# Minibinder design against an XRE family transcriptional regulator

The target is an XRE family transcriptional regulator from Polyangiaceae, possibly a single domain of it.

Target sequence: MPRRTEPEPHCAKVGARLRELRVERGLSLSALADATGLSKGHLSSFERGLVALNAISLVTLARGLGMSPLYLLTFPHEDERAHVAELLRKLPDRDVTKLRQELTKEAGRK

Starting binder: SEISRIAKEAERDFRKLLDEFGLDEEDFLSRFKDFKEAYKKDGEYLSFEDLIFLYVMYVFSEIGIDDLEDLSEFLLEFSFYLFFNEVS

The two are predicted to dock like this:
């Protein structure tokens, strides 16, 4: 998808990201509601950007997704560094470690 | 090399971000090391990404920032910085 420009509320970006990650995990709204203890209606509202997430809800949703809350707050479609982070997230940890070590060496770092 | 340039840019961007939030680089990074060590003893199953998130949340709480947009930016830049500079 093309990178979106201003103005888009942060609330809408987090909601879209939540939906994207939920779909990636193969979870229905009902399944995520069951996993988090949140209502299906509230989850739908979060995903549509109608209600702002707070830190507690963010952590709760991330746990329901089986992911770090960090990934709910990174937006691969809007930032190249976030896009790189997304690609790395999808690799096995072993491969990411190897890549990081190789790139660190190339950069002249330890 | 190109990778060296990218790593230096990541470093510069992160230092600028720390300054914008009134955070001292040496203090911030030293405390992160201590934070990791404390969680190593208690939470063997926490991912590095979870540690990053929790530490930044802790620091933001200390400095009184609760804006998720600021958190998003900081998390991204710190994690990118750590990718090139973390010794594990």
């Amino acid at each position: 998808m093309p990178r979106r420009t201003e103005p888009e509320p942060h609330c809408a970006k987090v909601g879209a990201r939540l939906r994207e990650l939920r779909v990636e995990r193969g979870l229905s709204l009902s399944a995520l509601a069951d996993a988090t203890g949140l209502s299906k209606g509230h989850l739908s509202s979060f995903e549509r950007g109608l209600v702002a997430l707070n830190a507690i809800s963010l952590v709760t949703l991330a746990r329901g997704l089986g992911m770090s809350p960090l990934y709910l707050l990174t937006f691969p479609h809007e930032d190249e560094r976030a896009h790189v982070a997304e690609l790395l997230r999808k690799l096995p940890d072993r491969d990411v470690t190897k890549l990081r070590q190789e790139l660190t060496k190339e950069a002249g770092r330890k | 090399s190109e990778i060296s340039r990218i790593a230096k840019e990541a470093e510069r961007d992160f230092r600028k971000l720390l300054d914008e939030f009134g955070l001292d680089e040496e203090d911030f990074l030293s405390r992160f090391k201590d934070f990791k060590e404390a969680y190593k003893k208690d939470g063997e199953y926490l991912s590095f990404e979870d540690l990053i998130f929790l530490y930044v949340m802790y620091v933001f709480s200390e400095i009184g920032i609760d804006d998720l947009e600021d958190l998003s930016e900081f998390l991204l830049e710190f994690s990118f910085y750590l990718f090139f500079n973390e010794v594990s």

All structures and changes in binding described here are computed predictions, and none has been checked by experiment.

## L75I

Leu75, in the binder's fourth helix, rests against target Leu73. Replacing it with isoleucine is predicted to weaken binding, so the starting binder remains the reference, the best design so far. Ile75 touches target Leu70 instead of Leu73. Branching closer to the backbone probably makes this side chain a poorer fit, though it is just as hydrophobic.

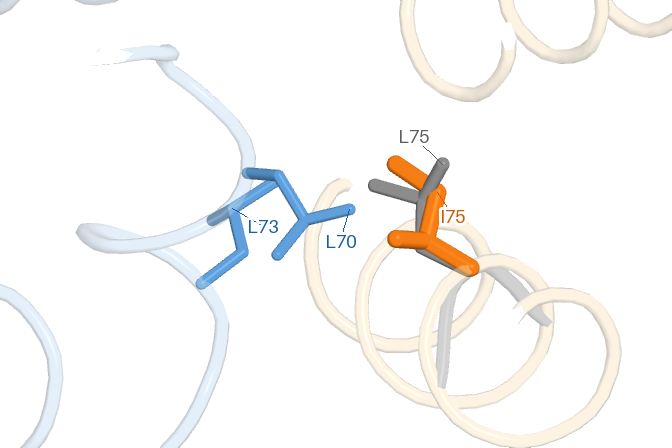
L75I beside target Leu70 and Leu73, with the old side chain in gray, the new one in orange and target residues in blue. The close-ups each come from a single predicted structure, whose polar contacts are dashed; the text counts only contacts that most of the models share.

## E9Y

Glu9, in the binder's first helix, only grazes target Arg81. With tyrosine here, computed binding goes down, and the change is dropped. Tyr9 finds no lasting partner, and binder Ser72 loses its hydrogen bond to target His10. The bulky ring may shift the binder without adding anything in return.

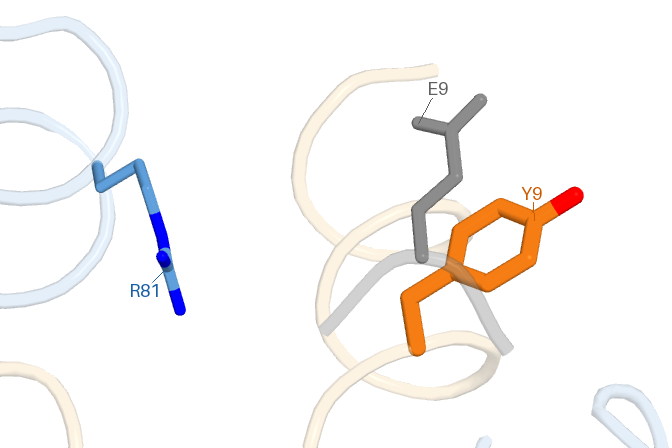
E9Y with target Arg81.

## F53L

Phe53, in the binder's third helix, lies against target Leu58, Val59 and Pro69. The leucine design is expected to be a much weaker binder and is discarded. It has no reliably predicted position on the target. Leucine keeps the hydrophobic character, which suggests that this patch needs the size or flat shape of the phenyl ring.

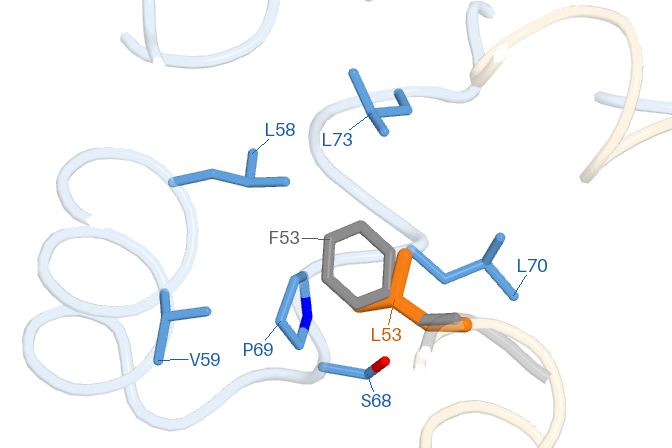
F53L among target Leu58, Val59, Pro69 and Leu70.

## D13Y/F83D/F84I

Binder Asp13 forms a salt bridge with target Arg81. Phe83 contacts target Leu88, Arg100 and Leu103, while Phe84 brushes target Thr104 and Arg109. Together, the changes are predicted to impair binding severely, and none is kept. The complex can no longer be modelled with confidence. Losing the salt bridge and placing a carboxylate among leucines are both plausible causes, but their effects cannot be separated.

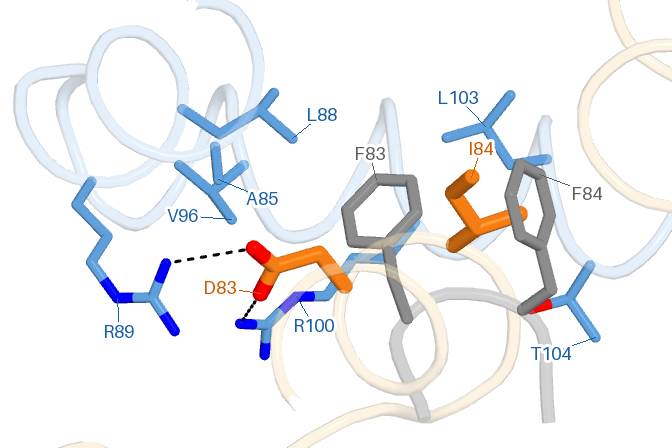
F83D/F84I near target Leu88, Arg100, Leu103 and Thr104.

## L68F

Leu68, at the near end of the binder's fourth helix, touches target Leu53. Phenylalanine is predicted to strengthen binding, and this design becomes the reference. Phe68 keeps Leu53, extends to target Asn54 and Leu58, and makes a backbone hydrogen bond with target His10. The larger ring seems to cover hydrophobic surface that leucine leaves unused.

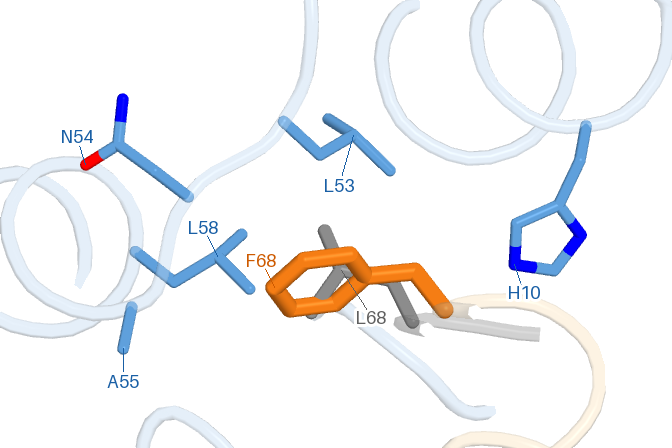
L68F with target His10, Leu53, Asn54 and Leu58.

## F83L

Binder Phe83, at the other end of that helix, meets target Leu88, Arg100 and Leu103. Computed binding goes up with leucine, so F83L joins L68F in the reference. Leu83 holds on to Leu88 and Arg100 and adds a backbone hydrogen bond to target Thr104. Binder Phe84 takes over Leu103, Phe48 reaches Arg100, and Ala7 replaces Ser4 against target Ala107. A somewhat smaller hydrophobic side chain may let its neighbors settle closer.

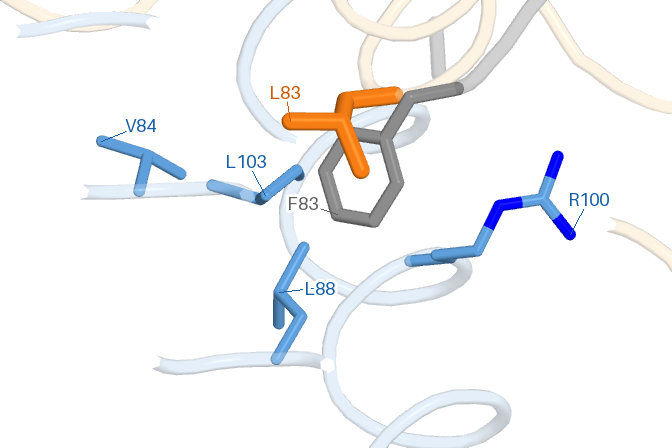
F83L with target Val84, Leu88, Arg100 and Leu103.

## A7Y

Ala7, in the binder's first helix, sits against target Ala107. A tyrosine here is predicted to impair binding and is not adopted. Tyr7 reaches both Ala107 and target Arg109, but binder Phe84 loses its own contact with Ala107, and the bond from binder Leu83 to target Thr104 disappears. The ring probably crowds a closely packed corner.

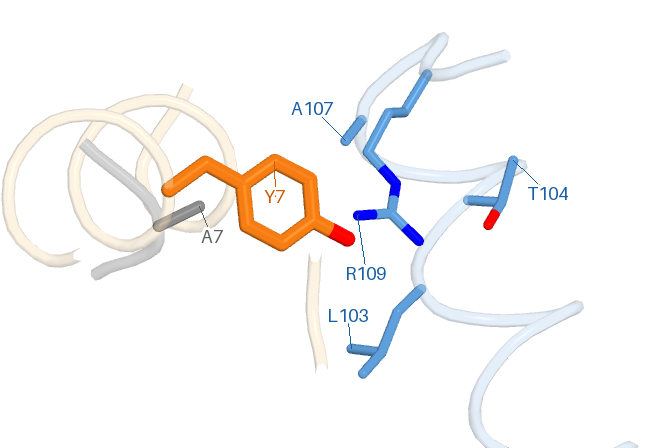
A7Y near target Thr104, Ala107 and Arg109.

## E9Q

This design swaps binder Glu9, at the fringe of target Arg81, for glutamine. Computed binding is essentially unchanged, and the reference keeps Glu9. Gln9 has no stable contact. Binder Ser72 gains a hydrogen bond to the backbone of target Leu73, while the Asp13 salt bridge and the Leu83 hydrogen bond are lost. The charge at position 9 appears dispensable, so the cost of tyrosine more likely comes from its bulk.

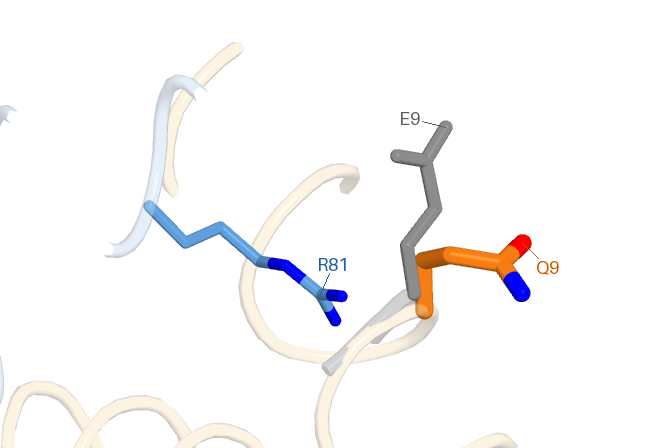
E9Q with target Arg81.

## E77L

Glu77, midway along the binder's fourth helix, pairs with target Arg81 in a salt bridge. Leucine is predicted to weaken binding sharply, so Glu77 stays. Leu77 touches the arginine but cannot balance its charge. The first helix also shifts its contacts: binder Ile3 and Ala7 leave target Ala107, and binder Glu2 comes near the like charge of target Glu80. The salt bridge may help hold the whole binder in register.

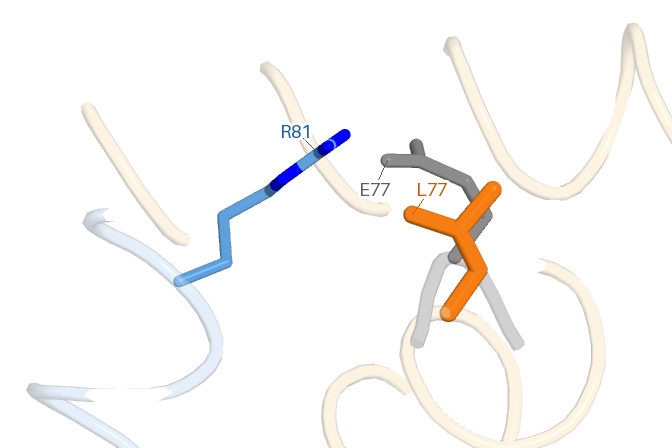
E77L with target Arg81.

## E69N/S72V/L82E

Binder Glu69 leans on target His10, Ser72 hydrogen-bonds to His10 and touches target Leu73, and Leu82 skims target Arg100. This design is expected to be a far weaker binder and is set aside. No dependable binding geometry emerges. Valine cannot supply the serine's hydroxyl, a possible cause, though either of the other changes could contribute.

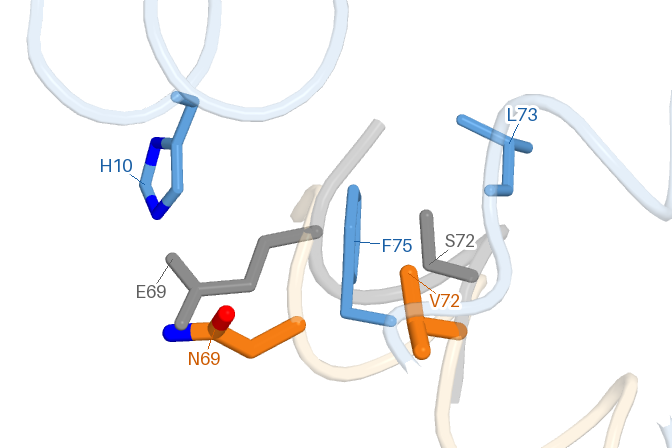
E69N/S72V beside target His10, Leu73 and Phe75.

## S4R/S72T/L75A

Binder Ser4 lies at the edge of target Glu106, Ala107 and Arg109. Ser72 engages target His10 and Leu73, and Leu75 covers target Leu70 and Leu73. Computed binding goes down steeply, leaving the reference as it is. The binder's placement becomes uncertain. Alanine removes much of the hydrophobic surface at 75, and threonine adds a branch at 72, but neither can be singled out from the arginine at 4.

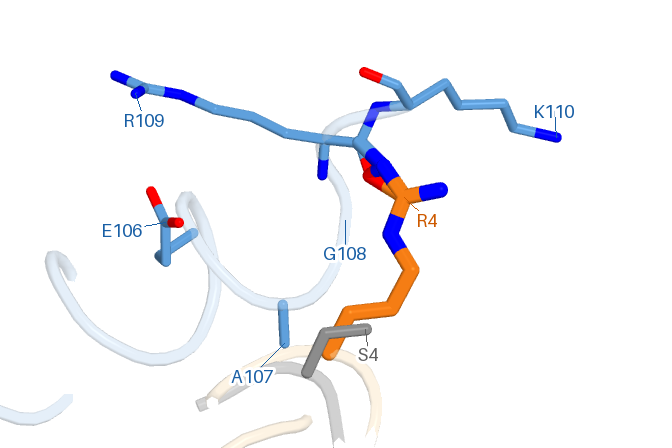
S4R near target Glu106, Ala107 and Arg109.

## E69D

Binder Glu69 rests on target His10, and aspartate offers the same charge on a shorter side chain. The change is predicted to weaken binding and is not carried forward. Asp69 still touches His10 and even adds a hydrogen bond to it, so the contacts do not explain the result. Aspartate's lower preference for helices is one possibility.

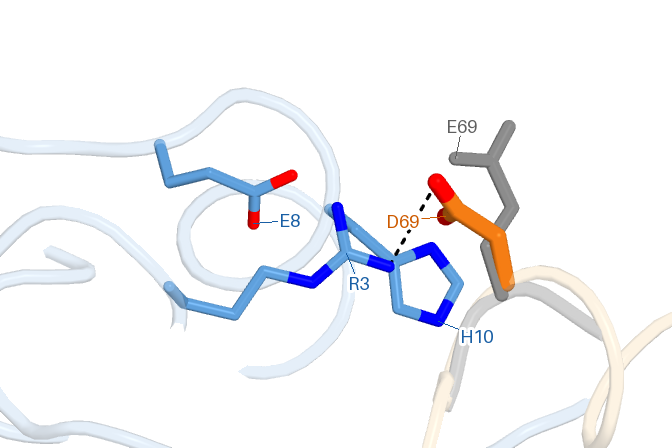
E69D with target Arg3, Glu8 and His10.

## L71I/L83V/F84N

Binder Leu71 contacts target Leu73. Leu83 meets target Leu88, Arg100 and Thr104, and Phe84 covers target Leu103 and Ala107. The combination is predicted to impair binding greatly and is rejected. Ile71 makes no consistent contact, Val83 retains only Leu88, and Asn84 just skirts Arg100 and Leu103. Binder Ile3 also lets go of Ala107, and Phe48 of Arg100. Hydrophobic coverage thins at both ends of the fourth helix, and the cost may be shared.

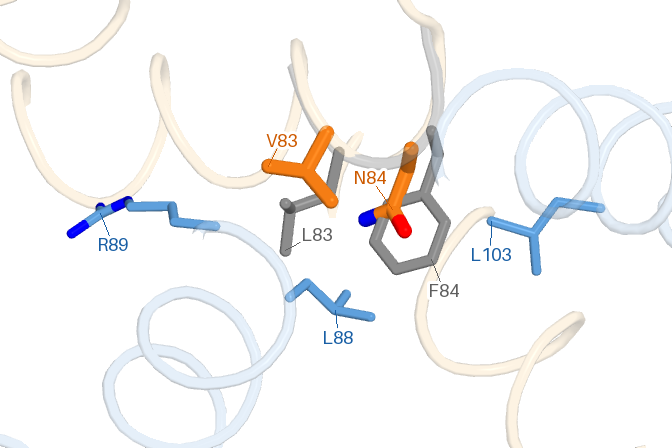
L83V/F84N near target Leu88, Arg89 and Leu103, with the old binder laid onto the new pose.

## I3V

Ile3, in the binder's first helix, nestles against target Leu103, Glu106 and Ala107. Valine is expected to bind about equally well, and the reference retains isoleucine. Val3 reaches the same residues, so the extra carbon of isoleucine seems to add little.

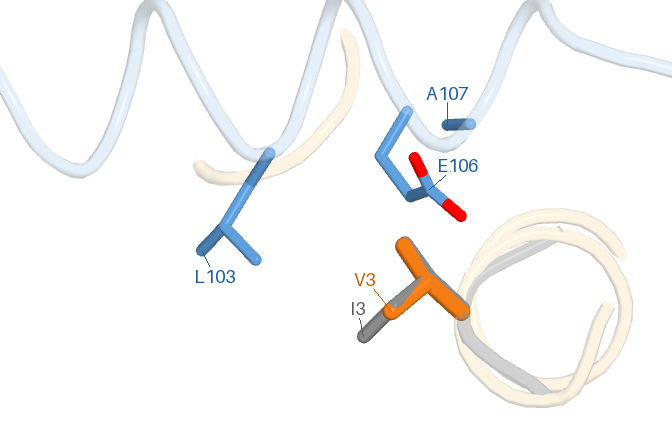
I3V with target Leu103, Glu106 and Ala107.

## L76I

Binder Leu76 lies across target Asp79, Arg81 and Ala82. With isoleucine, computed binding holds roughly level, and the reference is unchanged. Ile76 keeps Arg81 and Ala82 and trades Asp79 for target Thr74, while binder Phe68 and Ser72 gain contacts with target Leu73. This partly polar site appears to accept branching more readily than position 75 does.

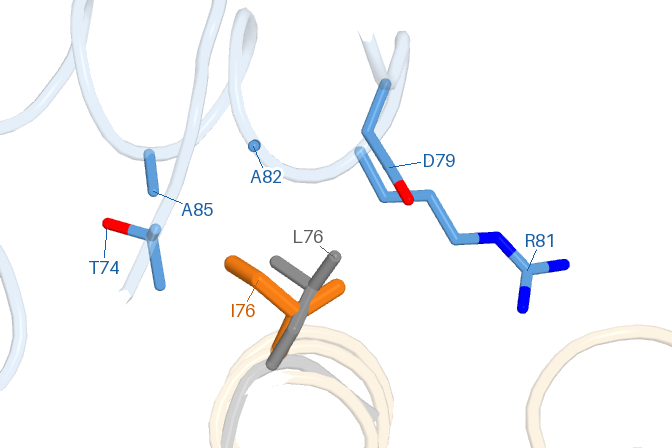
L76I among target Thr74, Asp79, Arg81 and Ala82.

## E49P/L76T/S79F

Glu49, in the binder's third helix, makes a backbone hydrogen bond with target Ser68 and touches target Tyr71. Binder Leu76 contacts target Asp79, Arg81 and Ala82, while Ser79 has no regular partner. This design is expected to be a stronger binder, and all three changes enter the reference.

Pro49 preserves the hydrogen bond and fits against target Ser68, Leu70 and Tyr71. Thr76 stays on Arg81 and Ala82, and Phe79 spans target Leu70, Ala85 and Leu88, although binder Leu83 loses its bond to target Thr104. Filling unused hydrophobic space at 79 is a plausible benefit, as is proline's rigidity near the start of a helix, but no design isolates either.

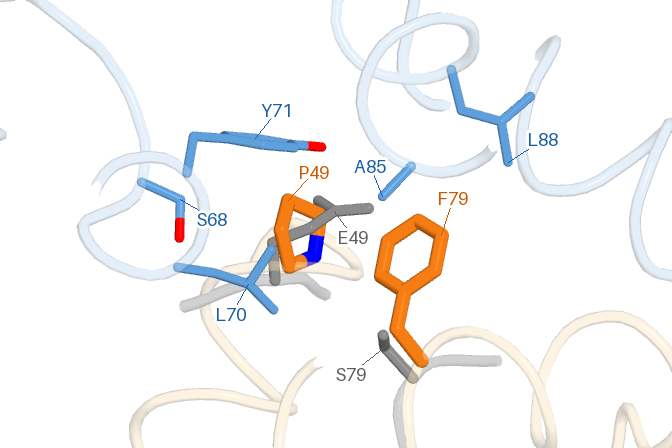
E49P/S79F with target Ser68, Leu70, Tyr71, Ala85 and Leu88.

## F53H/S72A/F80I

Binder Phe53 now contacts target Val59, Pro69 and Leu70. Ser72 hydrogen-bonds to target His10 and the Leu73 backbone, and Phe80 lies on target Arg81 and Val84. Computed binding goes down by a wide margin, and the changes are dropped. The model yields no trustworthy arrangement of the two chains. A smaller, polar ring at 53 may suit that patch poorly, in line with F53L, but the lost hydroxyl at 72 and lost ring at 80 could also matter.

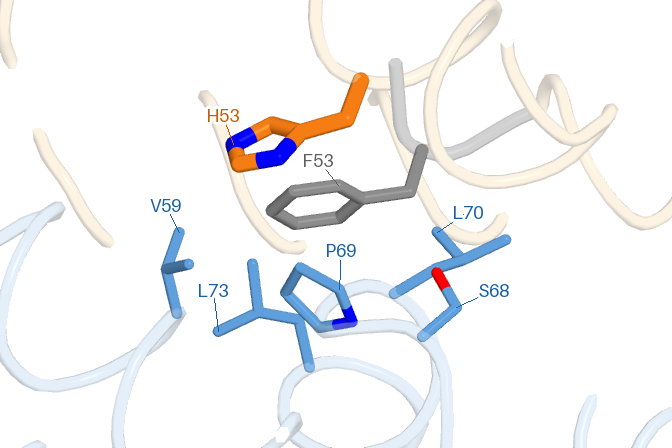
F53H near target Val59, Pro69 and Leu70.

## L82G

Binder Leu82 makes a backbone hydrogen bond with target Arg100. Glycine is predicted to leave binding much as it is, and the reference keeps leucine. Gly82 forms the same bond, suggesting that the leucine side chain contributes little to the interface.

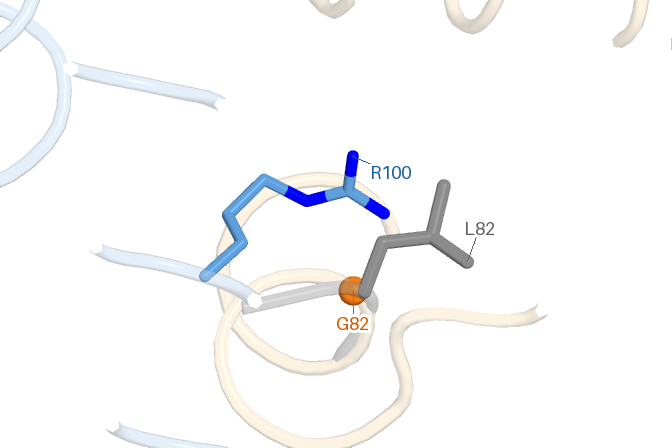
L82G with target Arg100.

## The resulting design

The best design carries E49P/L68F/L76T/S79F/F83L. It is expected to be a much stronger binder than the starting sequence, and its interface is predicted with confidence.

Final binder: SEISRIAKEAERDFRKLLDEFGLDEEDFLSRFKDFKEAYKKDGEYLSFPDLIFLYVMYVFSEIGIDDFEDLSEFLTEFFFYLLFNEVS

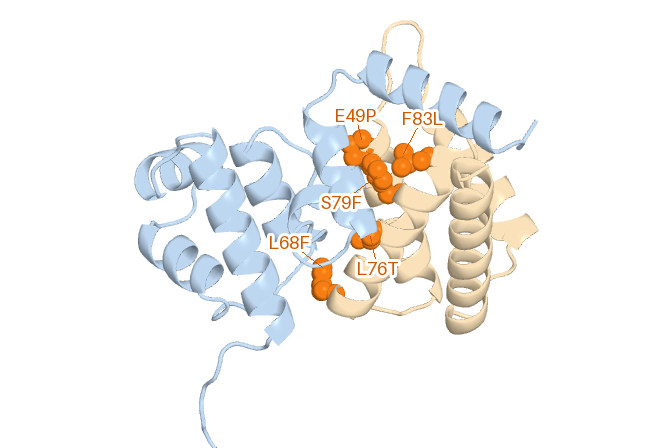
The whole complex, with the target in pale blue, the binder in pale orange and side chains that differ from the start as orange spheres.

## What this target wants from a binder

The predictions favor broad hydrophobic coverage from the binder's third and fourth helices. Phe53 suits target Val59, Pro69 and Leu70, and Phe68 suits target Leu53 and Leu58. Leucine is preferred to isoleucine at binder position 75, against target Leu73, and to phenylalanine at 83, against target Leu88. Pro49, Thr76 and Phe79 are favored as a set. Binder Leu71, Phe80 and Phe84 extend the nonpolar surface, though none is changed on its own.

Among polar contacts, the clearest preference is for binder Glu77 paired with target Arg81, which binder Asp13 also engages. Near target His10, glutamate is favored over aspartate at binder position 69. Keeping binder Ser72 is prudent, although it is only ever replaced alongside other changes.

The predictions argue against shrinking binder Phe53, making position 77 nonpolar, placing tyrosine at 7 or 9, or thinning the hydrophobic side chains at 71, 83 and 84 together. Valine at 3, glutamine at 9, isoleucine at 76 and glycine at 82 each appear tolerated, with no predicted gain.